# Designing a minibinder for ribosomal-protein-alanine N-acetyltransferase

The target is ribosomal-protein-alanine N-acetyltransferase from Vibrionaceae.

Target sequence: MQINLRKATESDMDFLFELRDLTMRKYLEQVGMPTSRENYEARIRYQFDCAQIIEFSGKRIGLLKATYSPEENIWKLVQIQIHPDYQGRGIGERIIKNLLGVVKETNATVQLSVIKSNPAQQLYSKLGFIRADELEQEFIMICKP

Starting binder sequence: DDDDDEEIRRLTRLLQTLFFMLAWLEANDDDDDDEKKRKKRALKERIKKIIKYLQKKIKRRRRR

Modelled complex:
């Protein structure tokens, strides 16, 4: 299995729109969050400098977006999305485990938010994340590995 | 001042790039032979050292 990460560019936008629609629409609708093209674009472009395309054998399969806040020594896992055709193979779990290993070496914390209806919460809990706060539509989860 | 703030942003982006490189190296270990694993381990250790250096450099500039 060969996975590659590369910096996202403007040529990836159509892929990222489709990816968000395939991976997030159901959960966004269940909690009443917007699904218009304008809202998708705003979310995709948010901190786009920190966006990495996940490739499997040269094919685009996902998005990883994470950012570091030096003030708090916190990594924020902003987005991790895997195309449905590649889900169920442990790819997302492997990527998060690797991020946790790097965060441990720098004595940092990882933070993420997850939509309350999204079953990814179960994966994050399995990996050692705990609920730290609750927003109207999302949970904030943290892990200090 | 404005120059320090811009430099802190630049260093933070570099640190984030190195962080992603480490994550990528860890994601592809399972299929490698022993020689590739040894080379990746050495590269990971070098990247970790650079990350620690950048964290210290960012911290010093924020104090100013």
């Amino acid at each position: 299995m060969q996975i590659n990460l590369r910096k996202a560019t403007e040529s990836d936008m159509d892929f990222l729109f489709e990816l968000r629609d395939l991976t997030m629409r159901k959960y966004l609708e269940q909690v009443g969050m917007p699904t218009s093209r304008e809202n998708y674009e705003a979310r995709i472009r948010y901190q786009f400098d920190c966006a990495q395309i996940i490739e499997f054998s040269g094919k685009r399969i996902g998005l990883l977006k994470a950012t570091y806040s030096p003030e708090e020594n916190i990594w924020k896992l902003v987005q991790i999305q895997i195309h449905p055709d590649y889900q169920g193979r442990g790819i997302g779990e492997r990527i998060i485990k690797n991020l946790l290993g790097v965060v441990k070496e720098t004595n940092a914390t990882v933070q993420l938010s997850v939509i309350k209806s999204n079953p990814a919460q179960q994966l994050y809990s399995k990996l050692g994340f705990i609920r730290a706060d609750e927003l109207e539509q999302e949970f904030i989860m943290i892990c200090k590995p | 001042d404005d120059d320090d703030d811009e430099e802190i942003r630049r260093l933070t982006r570099l640190l984030q790039t190195l962080f992603f490189m480490l994550a990528w190296l860890e994601a592809n270990d399972d299929d490698d032979d022993d020689e590739k694993k040894r080379k990746k381990r050495a590269l990971k250790e070098r990247i970790k050292k650079i990350i620690k250096y950048l964290q210290k450099k960012i911290k010093r500039r924020r104090r100013r």

Every structure and every change in binding described here is computed, not measured.

## 1. Asparagine 28 to serine, glutamine 55 to histidine

Would changing the binder's asparagine 28 to serine and glutamine 55 to histidine make it bind better or worse? Better, the prediction says. In the binder's loop, Ser28 gives up asparagine's packing and backbone hydrogen bond with target Ile3. On the second helix, His55 keeps glutamine's hydrogen bond to target Tyr68 but rests against Asn73 instead of Thr106. Neither substitution can take the credit alone, and both carry forward as the running best.

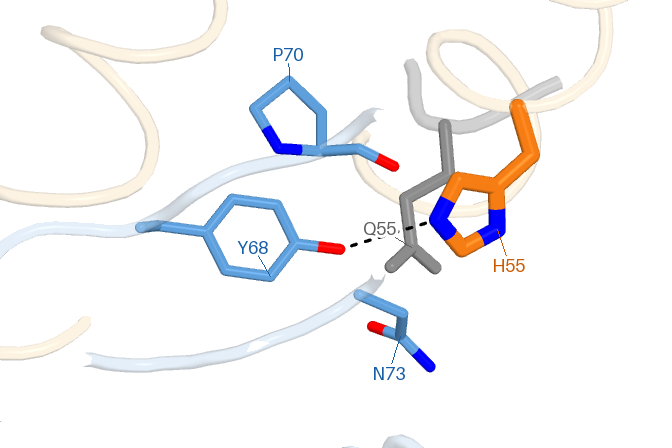
Glutamine 55 to histidine near target Tyr68, Pro70 and Asn73, with the old binder laid onto the new pose, the old side chain gray, the new one orange and target residues blue. Here and below, any dashes link polar atoms that lie close in one sampled model; a bond that most other predictions lack is treated as absent in the text.

## 2. Phenylalanine 19 to leucine, arginine 61 to methionine

Should we worry about changing phenylalanine 19 to leucine and arginine 61 to methionine? Yes, binding is predicted to worsen sharply. Phe19, on the first helix, lies against the target's hydrophobic Trp75, Leu99, Val102 and Val103, while Arg61 forms a salt bridge with target Glu71 that methionine cannot make. The mutant has no reliable modelled placement, and either substitution could be responsible.

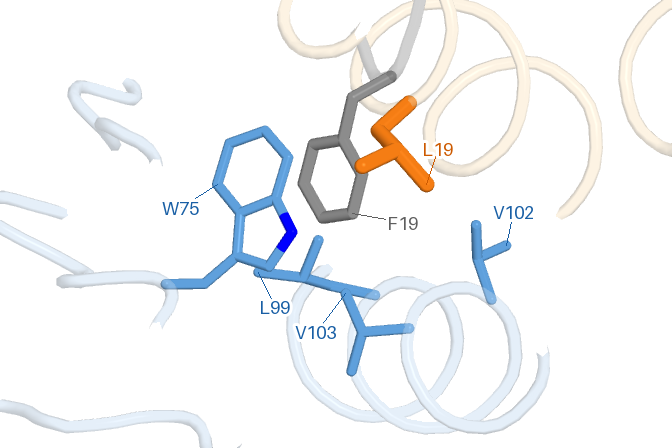
Phenylalanine 19 to leucine, with target Trp75, Leu99, Val102 and Val103.

## 3. Leucine 15 to methionine

Is binding lost with leucine 15 to methionine? Yes, predicted binding declines. Leu15, on the first helix, touches both Tyr68 and Trp75 of the target, whereas Met15 touches only Tyr68. Binder Lys44 also loses its salt bridge to target Glu105. A compact, branched side chain may suit this aromatic surface better than a flexible one.

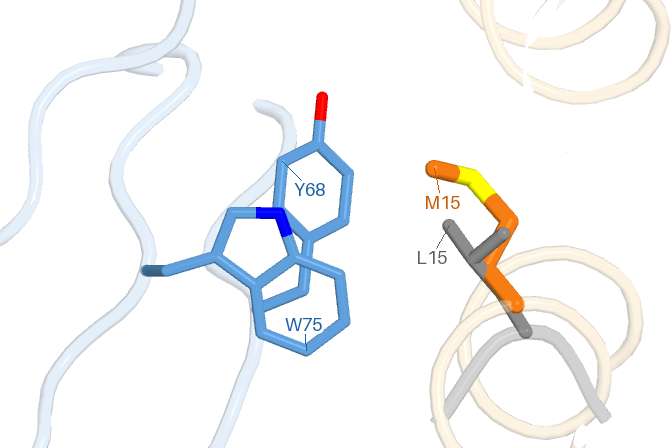
Leucine 15 to methionine, with target Tyr68 and Trp75.

## 4. Glutamine 16 to aspartate

Is glutamine 16 to aspartate predicted to strengthen or weaken binding? To weaken it. Gln16 lies against target Thr67, Tyr68 and Trp75 and hydrogen-bonds to the Tyr68 backbone. The mutant's position on the target is uncertain, but a short, charged side chain is plausibly a poor match for this largely aromatic spot.

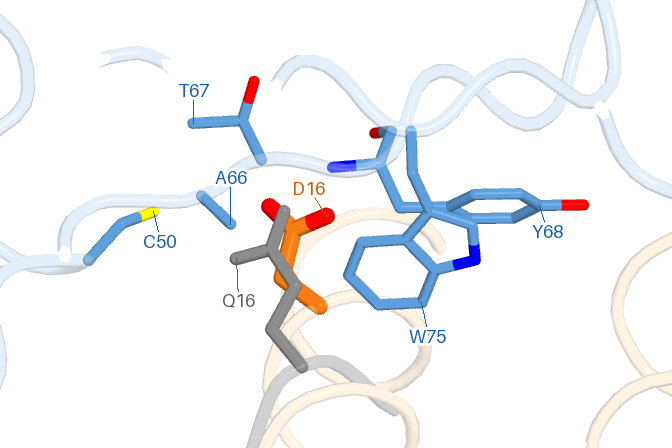
Glutamine 16 to aspartate, laid onto the earlier design's pose, with target Thr67, Tyr68 and Trp75.

## 5. Aspartate 29 to asparagine, lysine 44 to proline

Would a mutant with aspartate 29 to asparagine and lysine 44 to proline bind better or worse than the running best? Worse, by prediction. Asp29 in the loop touches target Met1, and Lys44 on the second helix pairs with target Glu105. Proline removes that positive charge and tends to disrupt helices, making it the likelier culprit, but the substitutions come together and the mutant has no dependable pose.

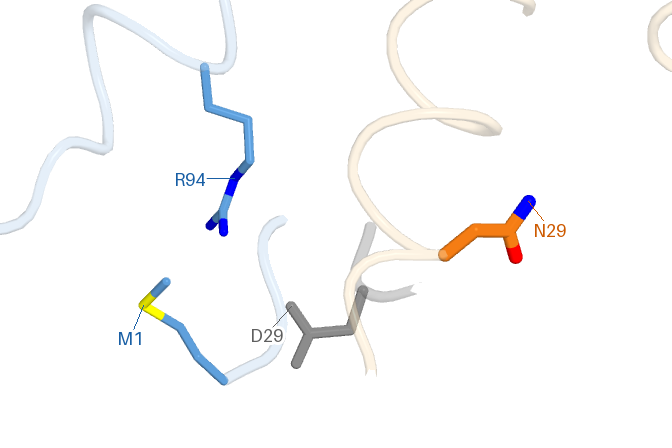
Aspartate 29 to asparagine, with target Met1 and Arg94.

## 6. Phenylalanine 19 to valine

Is there reason to fear phenylalanine 19 to valine? No, it is expected to enhance binding. Val19 keeps the contacts with target Trp75 and Val102 but no longer reaches Leu99 or Val103, and binder Ile51 now meets target Tyr68. Losing contacts does not readily explain a gain, though a smaller side chain may let the helices settle more comfortably. Val19 joins the running best.

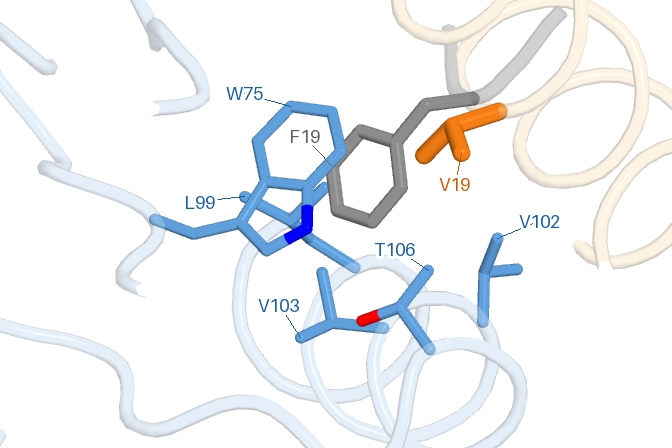
Phenylalanine 19 to valine, with target Trp75, Leu99, Val102 and Val103.

## 7. Arginine 13 to alanine

Does arginine 13 to alanine cost any binding? No, predicted binding is preserved. Arg13, on the first helix, forms a salt bridge with target Asp49, while Ala13 makes no lasting contact. The bridge seems to contribute little, as is common for charge pairs exposed to water. The running best keeps Arg13.

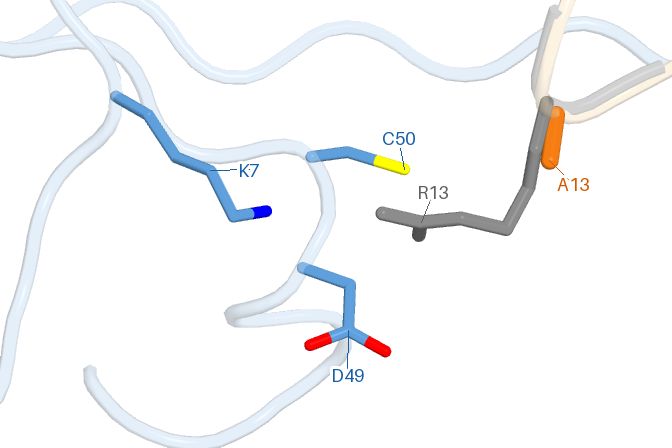
Arginine 13 to alanine, with target Lys7, Asp49 and Cys50.

## 8. Arginine 13 to glutamine

Does arginine 13 to glutamine strengthen or weaken binding? Neither, as predicted binding stays about the same. Neutral Gln13 also gives up the bridge to target Asp49 and finds no stable partner, further evidence that this charge is dispensable. The substitution is not kept.

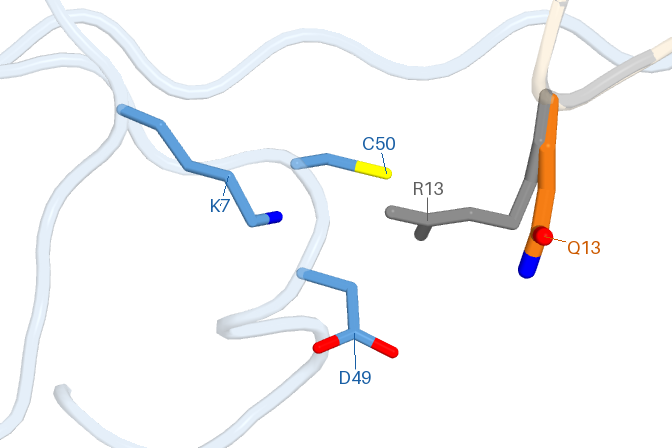
Arginine 13 to glutamine, with target Lys7, Asp49 and Cys50.

## 9. Valine 19 to isoleucine, isoleucine 47 to leucine

Would valine 19 to isoleucine together with isoleucine 47 to leucine bind better or worse? Far worse, according to the prediction. Val19 sits against target Trp75 and Val102, while Ile47 on the second helix only grazes Glu105 and Thr106. The mutant cannot be placed with confidence. Extra bulk at 19 might crowd the site, but the still larger phenylalanine is accommodated in earlier designs, and Leu47 could also be at fault.

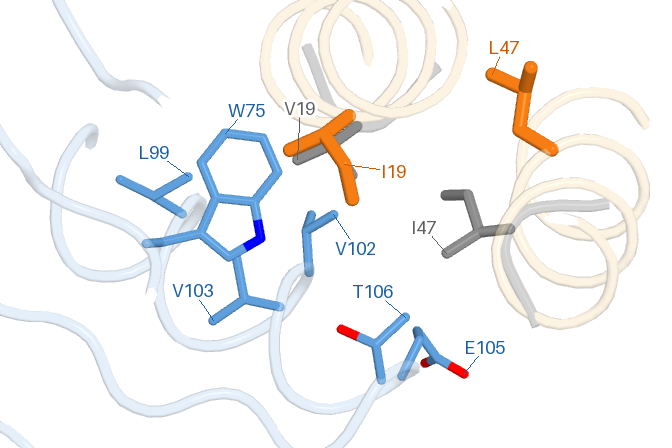
Valine 19 to isoleucine and isoleucine 47 to leucine, with target Trp75, Val102, Glu105 and Thr106.

## 10. Isoleucine 8 to tyrosine, arginine 62 to tyrosine

Might isoleucine 8 to tyrosine and arginine 62 to tyrosine wreck binding? Yes, predicted binding falls steeply. On the first helix, Ile8 just brushes target Pro70, whereas Tyr8 lies against Pro70 and Glu71 and hydrogen-bonds to the latter. On the second, Tyr62 loses arginine's hydrogen bond to the Glu71 backbone, and binder Arg61 loses its salt bridge to Glu71. This acidic loop may prefer arginines nearby, though the two substitutions cannot be separated.

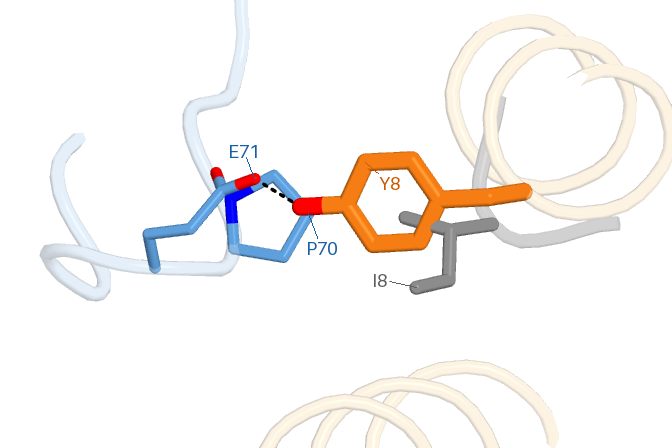
Isoleucine 8 to tyrosine, with target Pro70 and Glu71.

## 11. Glutamate 26 to isoleucine

Is binding lost with glutamate 26 to isoleucine? No, it holds steady in the prediction. Both side chains, late in the first helix, only skim target Asn98 and Val102. A hydrophobic residue probably gains little where it has so little to cover. Glu26 stays.

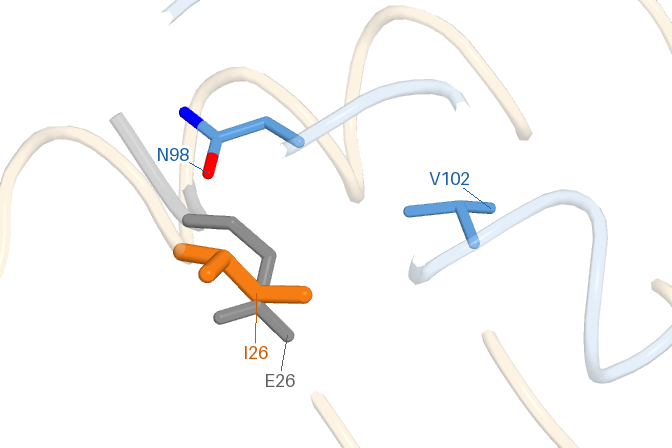
Glutamate 26 to isoleucine, with target Asn98 and Val102.

## 12. Leucine 54 to methionine

Is leucine 54 to methionine predicted to strengthen or weaken binding? Neither, as it comes out about level. Leu54, on the second helix, makes glancing contact with target Tyr68 and Pro70, and the longer Met54 settles against both. The added packing may be offset by the cost of ordering a flexible side chain. Leu54 stays.

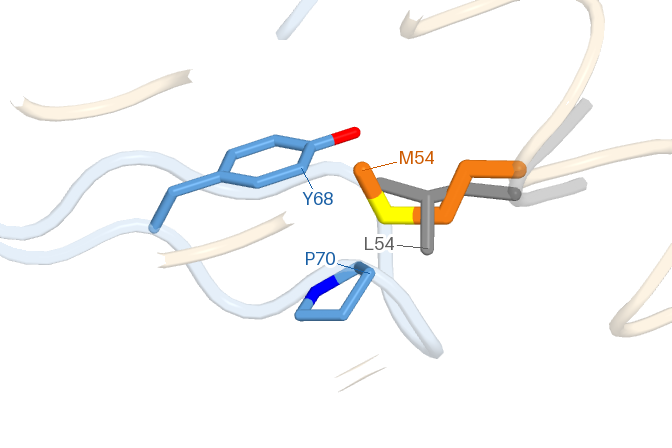
Leucine 54 to methionine, with target Tyr68 and Pro70.

## 13. Alanine 27 to leucine

Would alanine 27 to leucine bind better or worse than the running best? Far better, the prediction says. At the end of the first helix, Ala27 hardly reaches target Asn98. Leu27 nestles against Leu5, Ile95 and Asn98, and its backbone hydrogen-bonds to Arg94. The backbone of binder Ala23 also gains a hydrogen bond to target Asn98. Leucine appears to fill a hydrophobic hollow that alanine leaves empty, and this mutant becomes the running best.

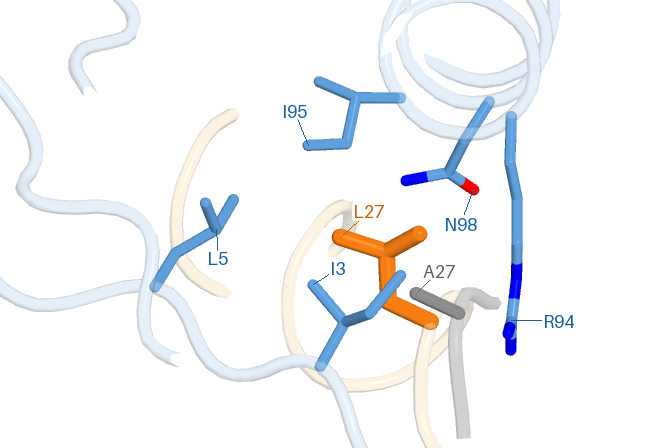
Alanine 27 to leucine, with target Ile3, Leu5, Arg94, Ile95 and Asn98.

## 14. Leucine 14 to glutamate

Should leucine 14 to glutamate worry us? No, it seems to leave predicted binding alone. Neither side chain at this first-helix position has a lasting contact with the target, which probably explains why so drastic a change in chemistry passes unnoticed. The running best keeps Leu14.

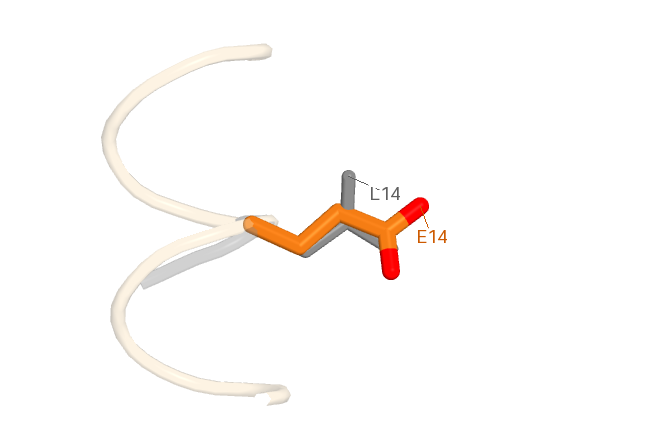
Leucine 14 to glutamate, with no target residue close enough to draw.

## 15. Phenylalanine 20 to valine

Is binding lost with phenylalanine 20 to valine? Yes, predicted binding declines greatly. The Phe20 ring lies on target Cys50, Gln52 and Ala66, while Val20 loses all three and touches only Leu5. Valine is probably too short to cover this patch, so the substitution that helps at position 19 hurts one residue along.

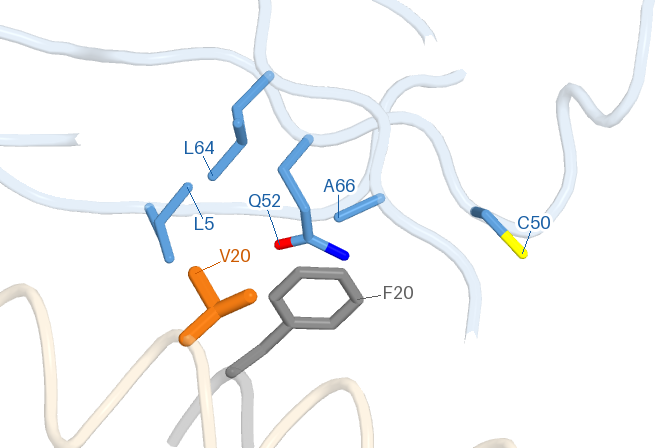
Phenylalanine 20 to valine, with target Leu5, Cys50, Gln52, Leu64 and Ala66.

## 16. Glutamine 16 to isoleucine

Does glutamine 16 to isoleucine strengthen or weaken binding? Neither, with little predicted difference. Ile16 forfeits the hydrogen bond to the target's Tyr68 backbone, but still lies against Thr67, Tyr68 and Trp75 and adds Cys50. Hydrophobic packing seems able to stand in for that bond, which suggests aspartate's trouble is its charge or short reach. Gln16 stays.

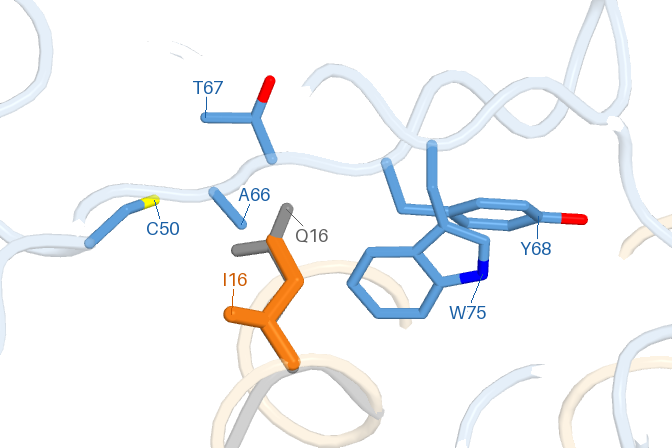
Glutamine 16 to isoleucine, with target Cys50, Thr67, Tyr68 and Trp75.

## 17. Isoleucine 47 to tyrosine

Would isoleucine 47 to tyrosine bind better or worse than the running best? Worse, by prediction. Ile47 now rests on target Glu105, whereas Tyr47 makes no consistent target contact. Binder Lys44 also leaves Glu105, and binder Ile51 leaves Tyr68, so the ring may unsettle how the second helix sits.

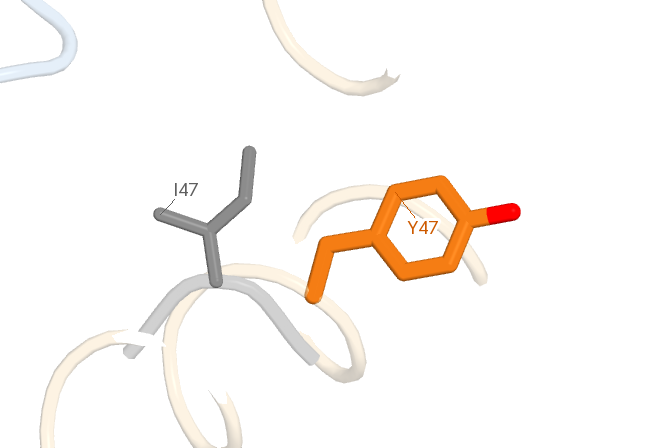
Isoleucine 47 to tyrosine, with the old binder laid onto the new pose and no target residue close enough to draw.

## 18. Leucine 22 to tyrosine

Is leucine 22 to tyrosine cause for concern? Yes, binding is predicted to worsen a great deal. Both side chains meet target Val102 from the first helix, but binder Ala23 loses its hydrogen bond to target Asn98, and binder Ile51 its contact with Tyr68. The larger ring may nudge the helices out of place, though these contacts hardly account for so large a drop.

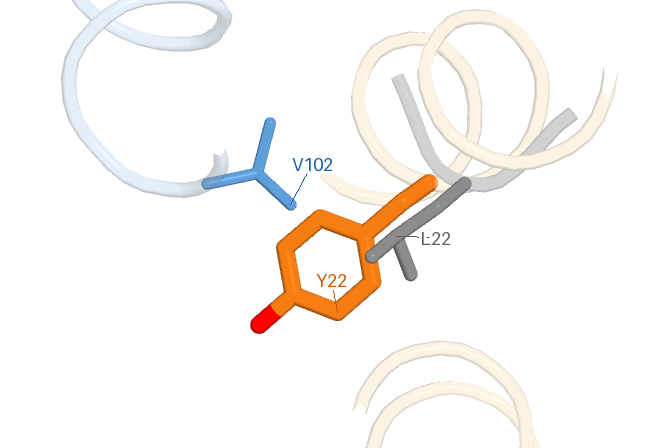
Leucine 22 to tyrosine, with target Val102.

## What this target wants from a binder

The best design overall is mutant 13, carrying Val19, Leu27, Ser28 and His55. It has a confidently modelled interface and is predicted to bind far better than the start.

Final binder sequence: DDDDDEEIRRLTRLLQTLVFMLAWLELSDDDDDDEKKRKKRALKERIKKIIKYLHKKIKRRRRR

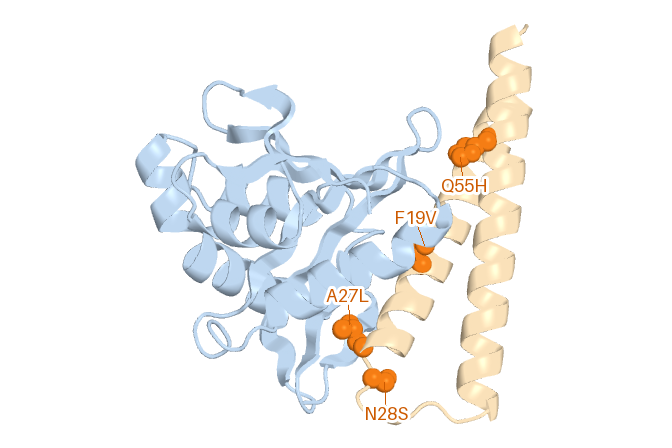
The whole final complex, with the target pale blue, the binder pale orange and side chains that differ from the start as orange spheres.

The predictions favor a first helix with closely fitted hydrophobic side chains: leucine at 27 against target Leu5 and Ile95, a large ring at 20 over Cys50, Gln52 and Ala66, a small valine at 19 beside Trp75 and Val102, and leucines at 15 and 22. Position 16 takes glutamine or isoleucine against target Tyr68 and Trp75. Binder Trp24 contacts target Asn4 and Leu5, but is never varied.

On the second helix, the favored design puts Ile51 and His55 against target Tyr68, Lys44, Ile47 and Lys48 by Glu105, and Arg61 and Arg62 by Glu71. Evidence for the individual charges is weaker, since none is changed alone. Binder positions 13, 14, 26 and 54 tolerate the substitutions tried.

The predictions argue against methionine at 15, aspartate at 16, valine at 20, and tyrosine at 22 or 47. They also disfavor four pairs whose members cannot be blamed separately: Leu19 with Met61, Asn29 with Pro44, Ile19 with Leu47, and Tyr8 with Tyr62.